User: The target is a type II toxin-antitoxin system RelE/ParE family toxin from Alphaproteobacteria.

Target sequence: MPLEILRSPAAEADLFDIWAFIAEDSVSAADRHLRRLMEVLHTLAAAPAMGRERGELAPGLRSFPVGNYALYYRIEGNSLILVRALNAARQAEPDLFID

Starting minibinder: MKKEEEEKREEKQAKKAVALLERLIRKGASFEDISSALDFFLSRLQSPSSEEAYLALLELYEEYAKKR

Co-folded model of the target and the binder:
Amino acid sequence: MPLEILRSPAAEADLFDIWAFIAEDSVSAADRHLRRLMEVLHTLAAAPAMGRERGELAPGLRSFPVGNYALYYRIEGNSLILVRALNAARQAEPDLFID
Amino acid sequence: MKKEEEEKREEKQAKKAVALLERLIRKGASFEDISSALDFFLSRLQSPSSEEAYLALLELYEEYAKKR
Repeated sequence: MPLEILRSPAAEADLFDIWAFIAEDSVSAADRHLRRLMEVLHTLAAAPAMGRERGELAPGLRSFPVGNYALYYRIEGNSLILVRALNAARQAEPDLFID
Repeated sequence: MKKEEEEKREEKQAKKAVALLERLIRKGASFEDISSALDFFLSRLQSPSSEEAYLALLELYEEYAKKR
């Protein structure tokens, strides 16, 4: 059974910002990109070990790249928690993953 | 405290949503694009702290629909 997907408030804000940024150019492109991010998230819920371990940023954190962005998540019990969705070119630092 | 932070984040998102919808309308985005953007914003602005933005988005949509 794939893990249940939960999204933190910070991740929801990230997804909103990604969509809004792309939508300035093309709403259809923004929709497609967000759909792709969600599809990858569902794949990760079925195979959470696919992401790279990022313990240096936060305990238990993993990351997986999707185009120009990276999904940051962790596993809690039977849930995959999407913690952040950030531009992949951005230098990730531990303070980005604090509640 | 955590609930207060989420409300402030949602309020900031609400202001961004109104501004973006205004820009899309100004540049002549299609009715389909405006409707899709509105659907996206309204599905994400569901707290009482976002009520003013929610109403502003609906008002912008109504004005846009009149031009059609």

Expert: All structures and binding changes here are computed, reflecting how a structure prediction model rates each variant's interface, and none is measured.

User: What happens in the first trial, with K16E and S49A in the binder?

Expert: The modelled interface improves, and this variant becomes the incumbent, the design to beat. Surprisingly, binder position 16 trades a salt bridge with target D17 for a like-charge pairing, while loop position 49 stays off the target. Binder Q13 gains a hydrogen bond to the backbone of target A13, and binder R9 leaves target P9. This trial alone cannot credit either replacement.

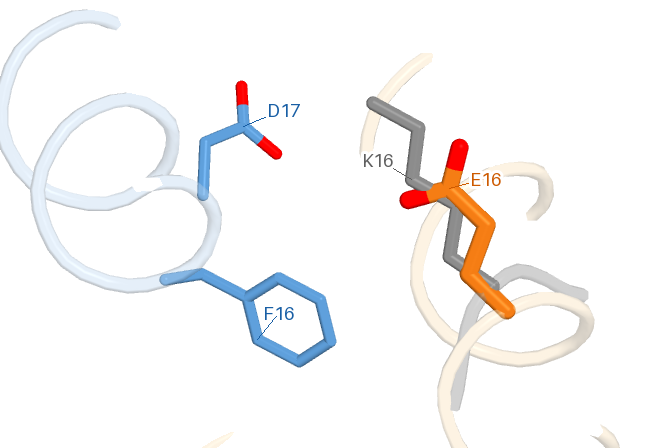
K16E beside target F16 and D17, with the old side chain gray, the new one orange and target residues blue. Throughout, dashed lines are the polar contacts of just the one model drawn; the description keeps to bonds found in a majority of the models.

User: What about K12R?

Expert: It is predicted to be helpful and is kept. In the binder's first helix, K12 has no lasting target contact, whereas R12 forms a salt bridge with target D17. Arginine's longer reach probably brings the positive charge within range.

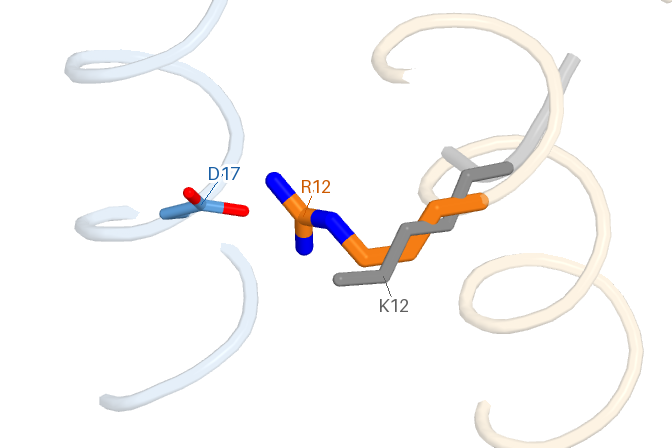
K12R with target D17.

User: And Q13N?

Expert: The modelled interface deteriorates sharply, so Q13 stays. In the incumbent, this first-helix glutamine rests against target A13 and F16 and hydrogen-bonds to D17 and the A13 backbone. The variant cannot be placed on the target with confidence. Asparagine keeps the amide but is one carbon shorter, perhaps too short for those partners.

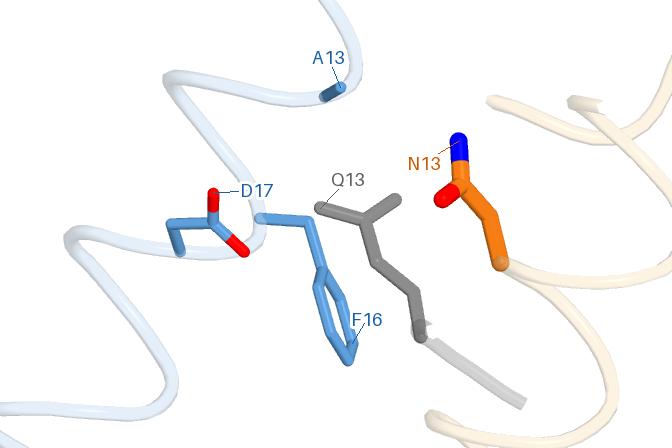
Q13N with target A13, F16 and D17.

User: How does L24I fare?

Expert: It is expected to be a much weaker binder and is dropped. Binder L24, in the first helix, sits against target V27, while isoleucine only grazes A23, E24 and V27. Branching nearer the backbone may spoil the fit despite the equal size.

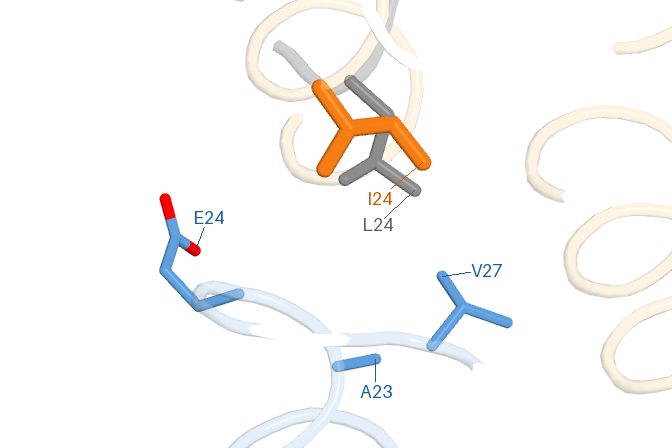
L24I with target A23, E24 and V27.

User: What does A65L do?

Expert: The calculation favors it, and it joins the incumbent. Neither side chain at this position in the binder's third helix holds a target contact, and binder R23 loses its packing against target E24. The contacts do not explain the gain.

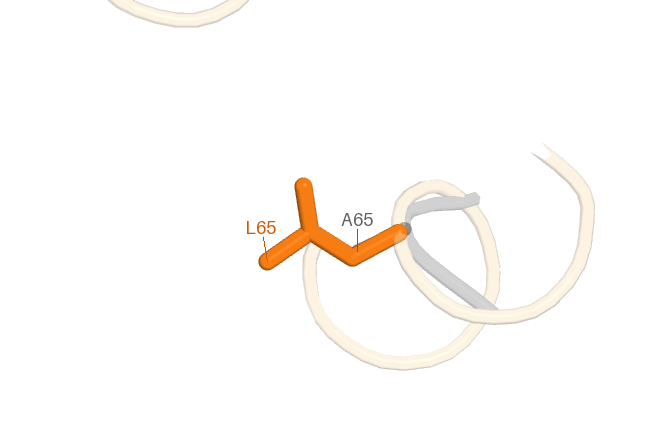
A65L, with no target residue close enough to draw.

User: And R9T together with K27R?

Expert: This is expected to be a stronger binder, and both replacements are carried forward. In the first helix, T9 only brushes target A13, which R9 lies against. R27 keeps the lysine's salt bridge with target E24 and adds a hydrogen bond to its backbone. That bond could help, but the two effects are not separated.

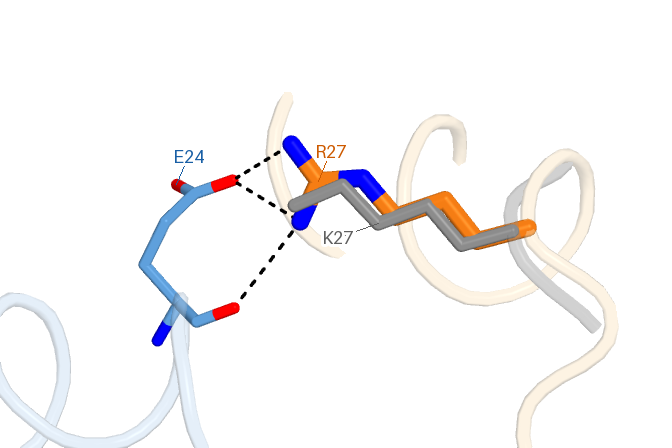
K27R with target E24.

User: What about R23L?

Expert: It is predicted to be harmful, so R23 remains. Leucine at this first-helix site touches target E24 but cannot form arginine's salt bridge, and binder R27 loses its own bridge to E24. Binder K2 gains a hydrogen bond to the backbone of target D99, apparently too little compensation. E24 seems to prefer positive partners.

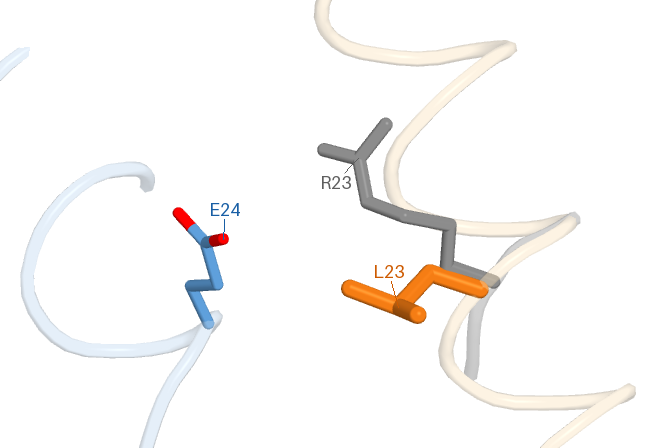
R23L with target E24.

User: How does Q13R fare?

Expert: The calculation disfavors it, and the incumbent stands. Arginine still lies against target A13 and F16 but lacks glutamine's hydrogen bonds to D17 and the A13 backbone. Binder R44 also comes away from target F16. Geometry seems to matter more here than a charge complementary to D17.

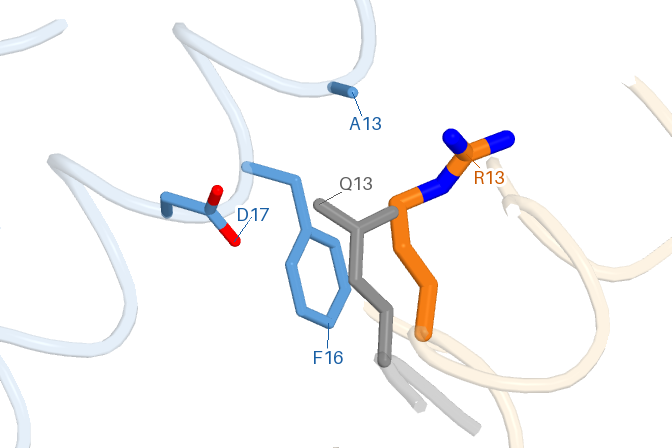
Q13R with target A13, F16 and D17.

User: And L20V?

Expert: It is predicted to be very harmful and is discarded. Binder L20, in the first helix, spans target A20 and E24, while valine reaches only E24. Binder S36 also loses a hydrogen bond to target D31, and binder R44 moves away from target R7. The shorter side chain probably leaves a gap over the small A20.

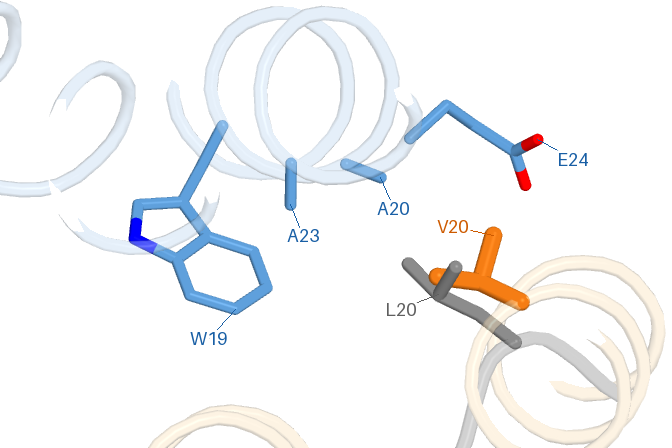
L20V with target W19, A20, A23 and E24.

User: What does E10N do?

Expert: It is predicted to be harmless but brings no gain, so the incumbent is unchanged. Neither residue at this first-helix position engages the target steadily, which may be why the charge matters little.

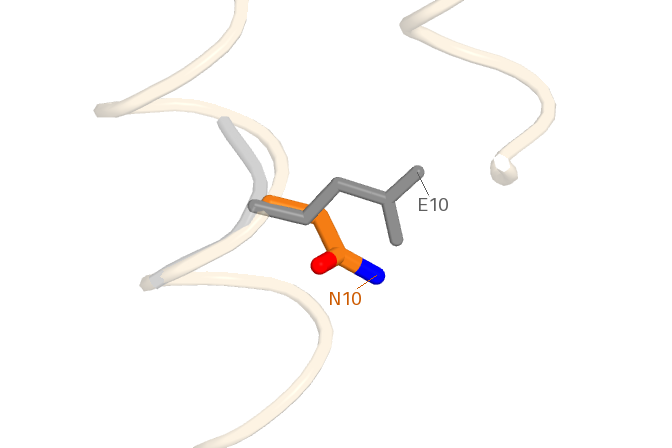
E10N, with no target residue close enough to draw.

User: And K2R?

Expert: The modelled interface is about as good as before, and K2 stays. At the binder's N-terminal end, arginine settles against target loop residue D99, which lysine only skims. That closer contact seems to add little.

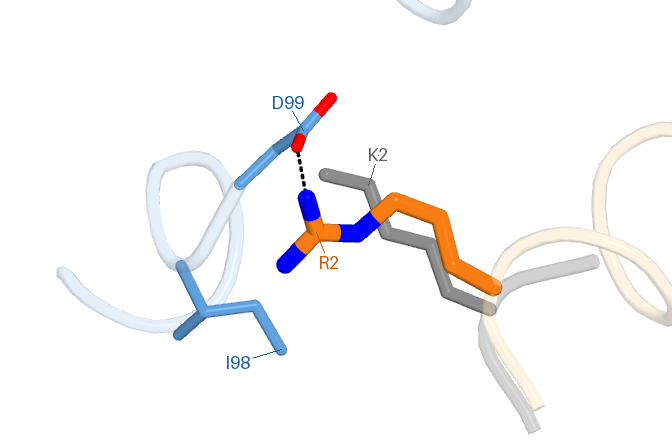
K2R with target I98 and D99.

User: What about Q13R with A19S?

Expert: The modelled interface deteriorates, and neither is kept. R13 again touches target A13 and F16 without glutamine's hydrogen bonds. Binder position 19, in the first helix, makes no steady contact as alanine or serine, so Q13R is the likely cause.

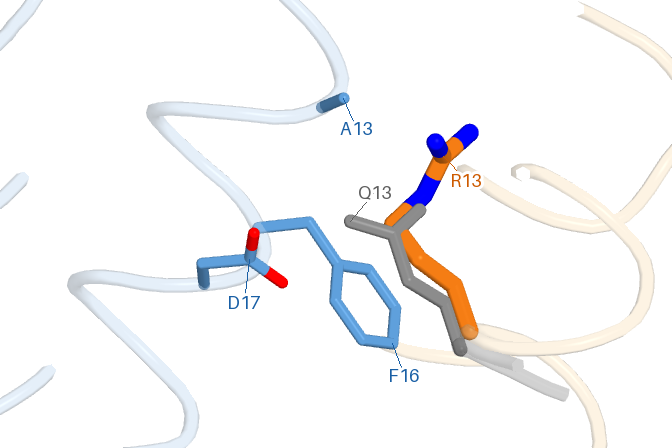
Q13R with target A13, F16 and D17.

User: How does E16K, restoring the starting residue, fare?

Expert: It is expected to be a weaker binder, so E16 is retained. Lysine regains the salt bridge with target D17 and touches target A20, yet binder Q13 loses its hydrogen bond to D17. Lysine may compete with Q13 for that aspartate. This isolates a preference for glutamate here and suggests that K16E contributes in the first trial.

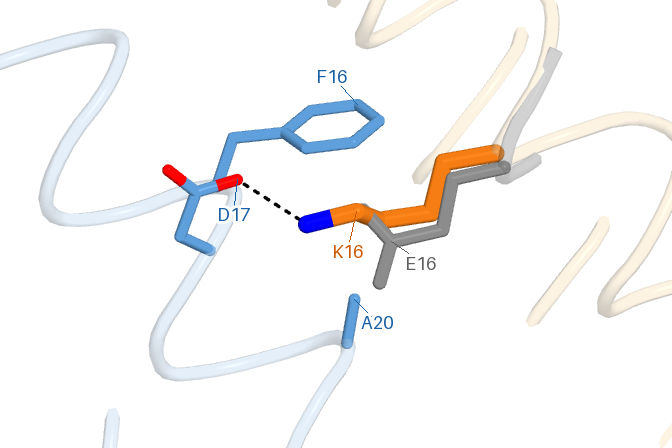
E16K with target F16, D17 and A20.

User: And Q13R with L60I?

Expert: The pair is disfavored by the calculation and set aside. Of glutamine's contacts, R13 keeps only the packing against target F16. Binder position 60, in the third helix, stays clear of the target either way, and Q13R could account for the decline.

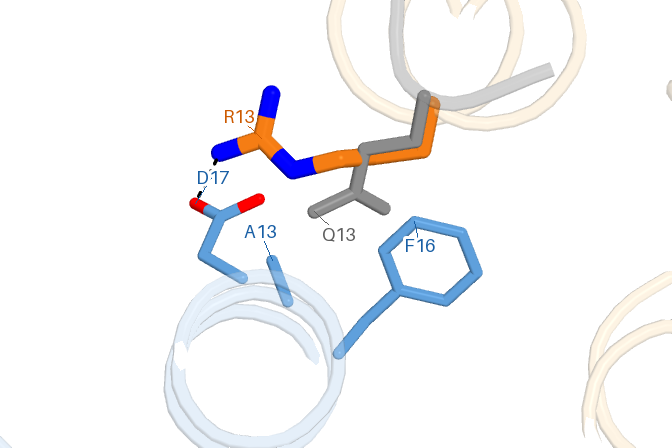
Q13R with target A13, F16 and D17.

User: What about Q13R with R44S?

Expert: Together they are predicted to be harmful, leaving the incumbent in place. R13 keeps its packing but lacks the hydrogen bonds. In the binder's second helix, S44 removes a like-charge pairing with target R7 but hardly reaches target F16, which R44 lies against. Binder E16 and A17 now touch that phenylalanine, without rescuing the variant.

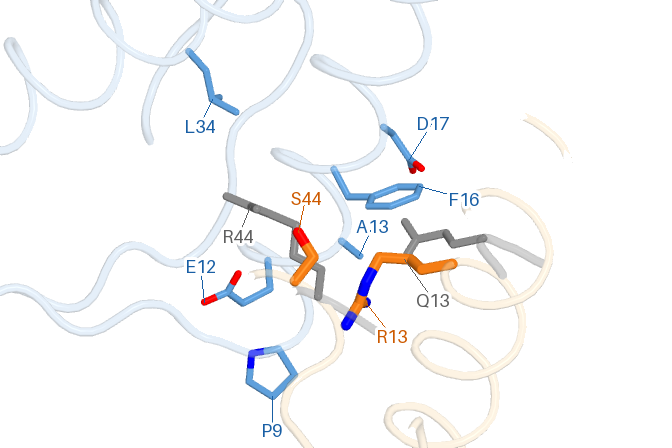
Q13R and R44S with target P9, E12, A13, F16, D17 and L34.

User: And Q13R with Y64F?

Expert: This is expected to be a far weaker binder and is not adopted. R13 again retains only the packing on target A13 and F16. The drop exceeds that of Q13R alone, hinting that losing the tyrosine hydroxyl adds harm. The contacts do not explain this, since binder position 64, in the third helix, has no steady hold on the target.

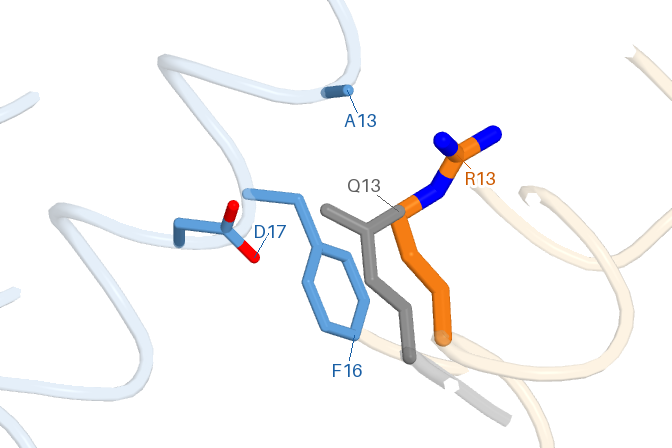
Q13R with target A13, F16 and D17.

User: What happens with K3P and Q13R?

Expert: The calculation disfavors them, and both are dropped. Binder position 3, near the start of the first helix, makes no lasting target contact as lysine or proline. R13 rests on target A13 and F16 without glutamine's hydrogen bonds, probably reason enough for the decline.

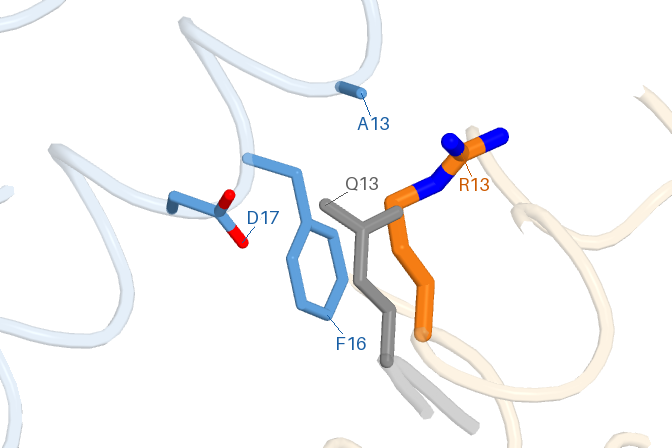
Q13R with target A13, F16 and D17.

User: Which design is best overall, and what does this target want?

Expert: The best is the incumbent from the sixth trial, carrying R9T, K12R, K16E, K27R, S49A and A65L. It is predicted to bind far better than the start, with a confidently modelled interface.

Final sequence: MKKEEEEKTEERQAKEAVALLERLIRRGASFEDISSALDFFLSRLQSPASEEAYLALLELYEEYLKKR

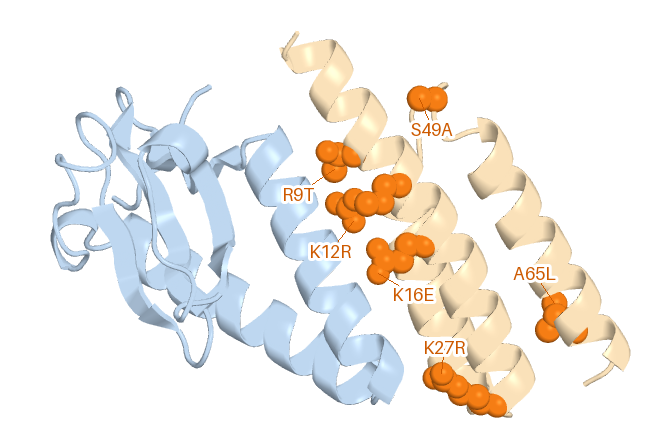
The final complex, with the target pale blue, the binder pale orange and side chains that differ from the start as orange spheres.

The predictions favor glutamine at binder position 13, packing against target A13 and F16 and hydrogen-bonding to D17 and the A13 backbone. They favor arginine at binder 12 to pair with target D17, and arginines at binder 23 and 27 around target E24. Leucines suit binder 20 and 24, covering target A20, E24 and V27.

On the second helix, binder A37, F40 and F41 cover the hydrophobic patch of target F16, W19 and L34, while binder S36 hydrogen-bonds to target D31. No trial varies these residues.

The predictions argue against asparagine or arginine at binder 13, valine at 20, isoleucine at 24 and leucine at 23. They also favor glutamate over lysine at binder 16, despite the neighboring target D17: a salt bridge may not be worth having if it costs a well-placed hydrogen bond.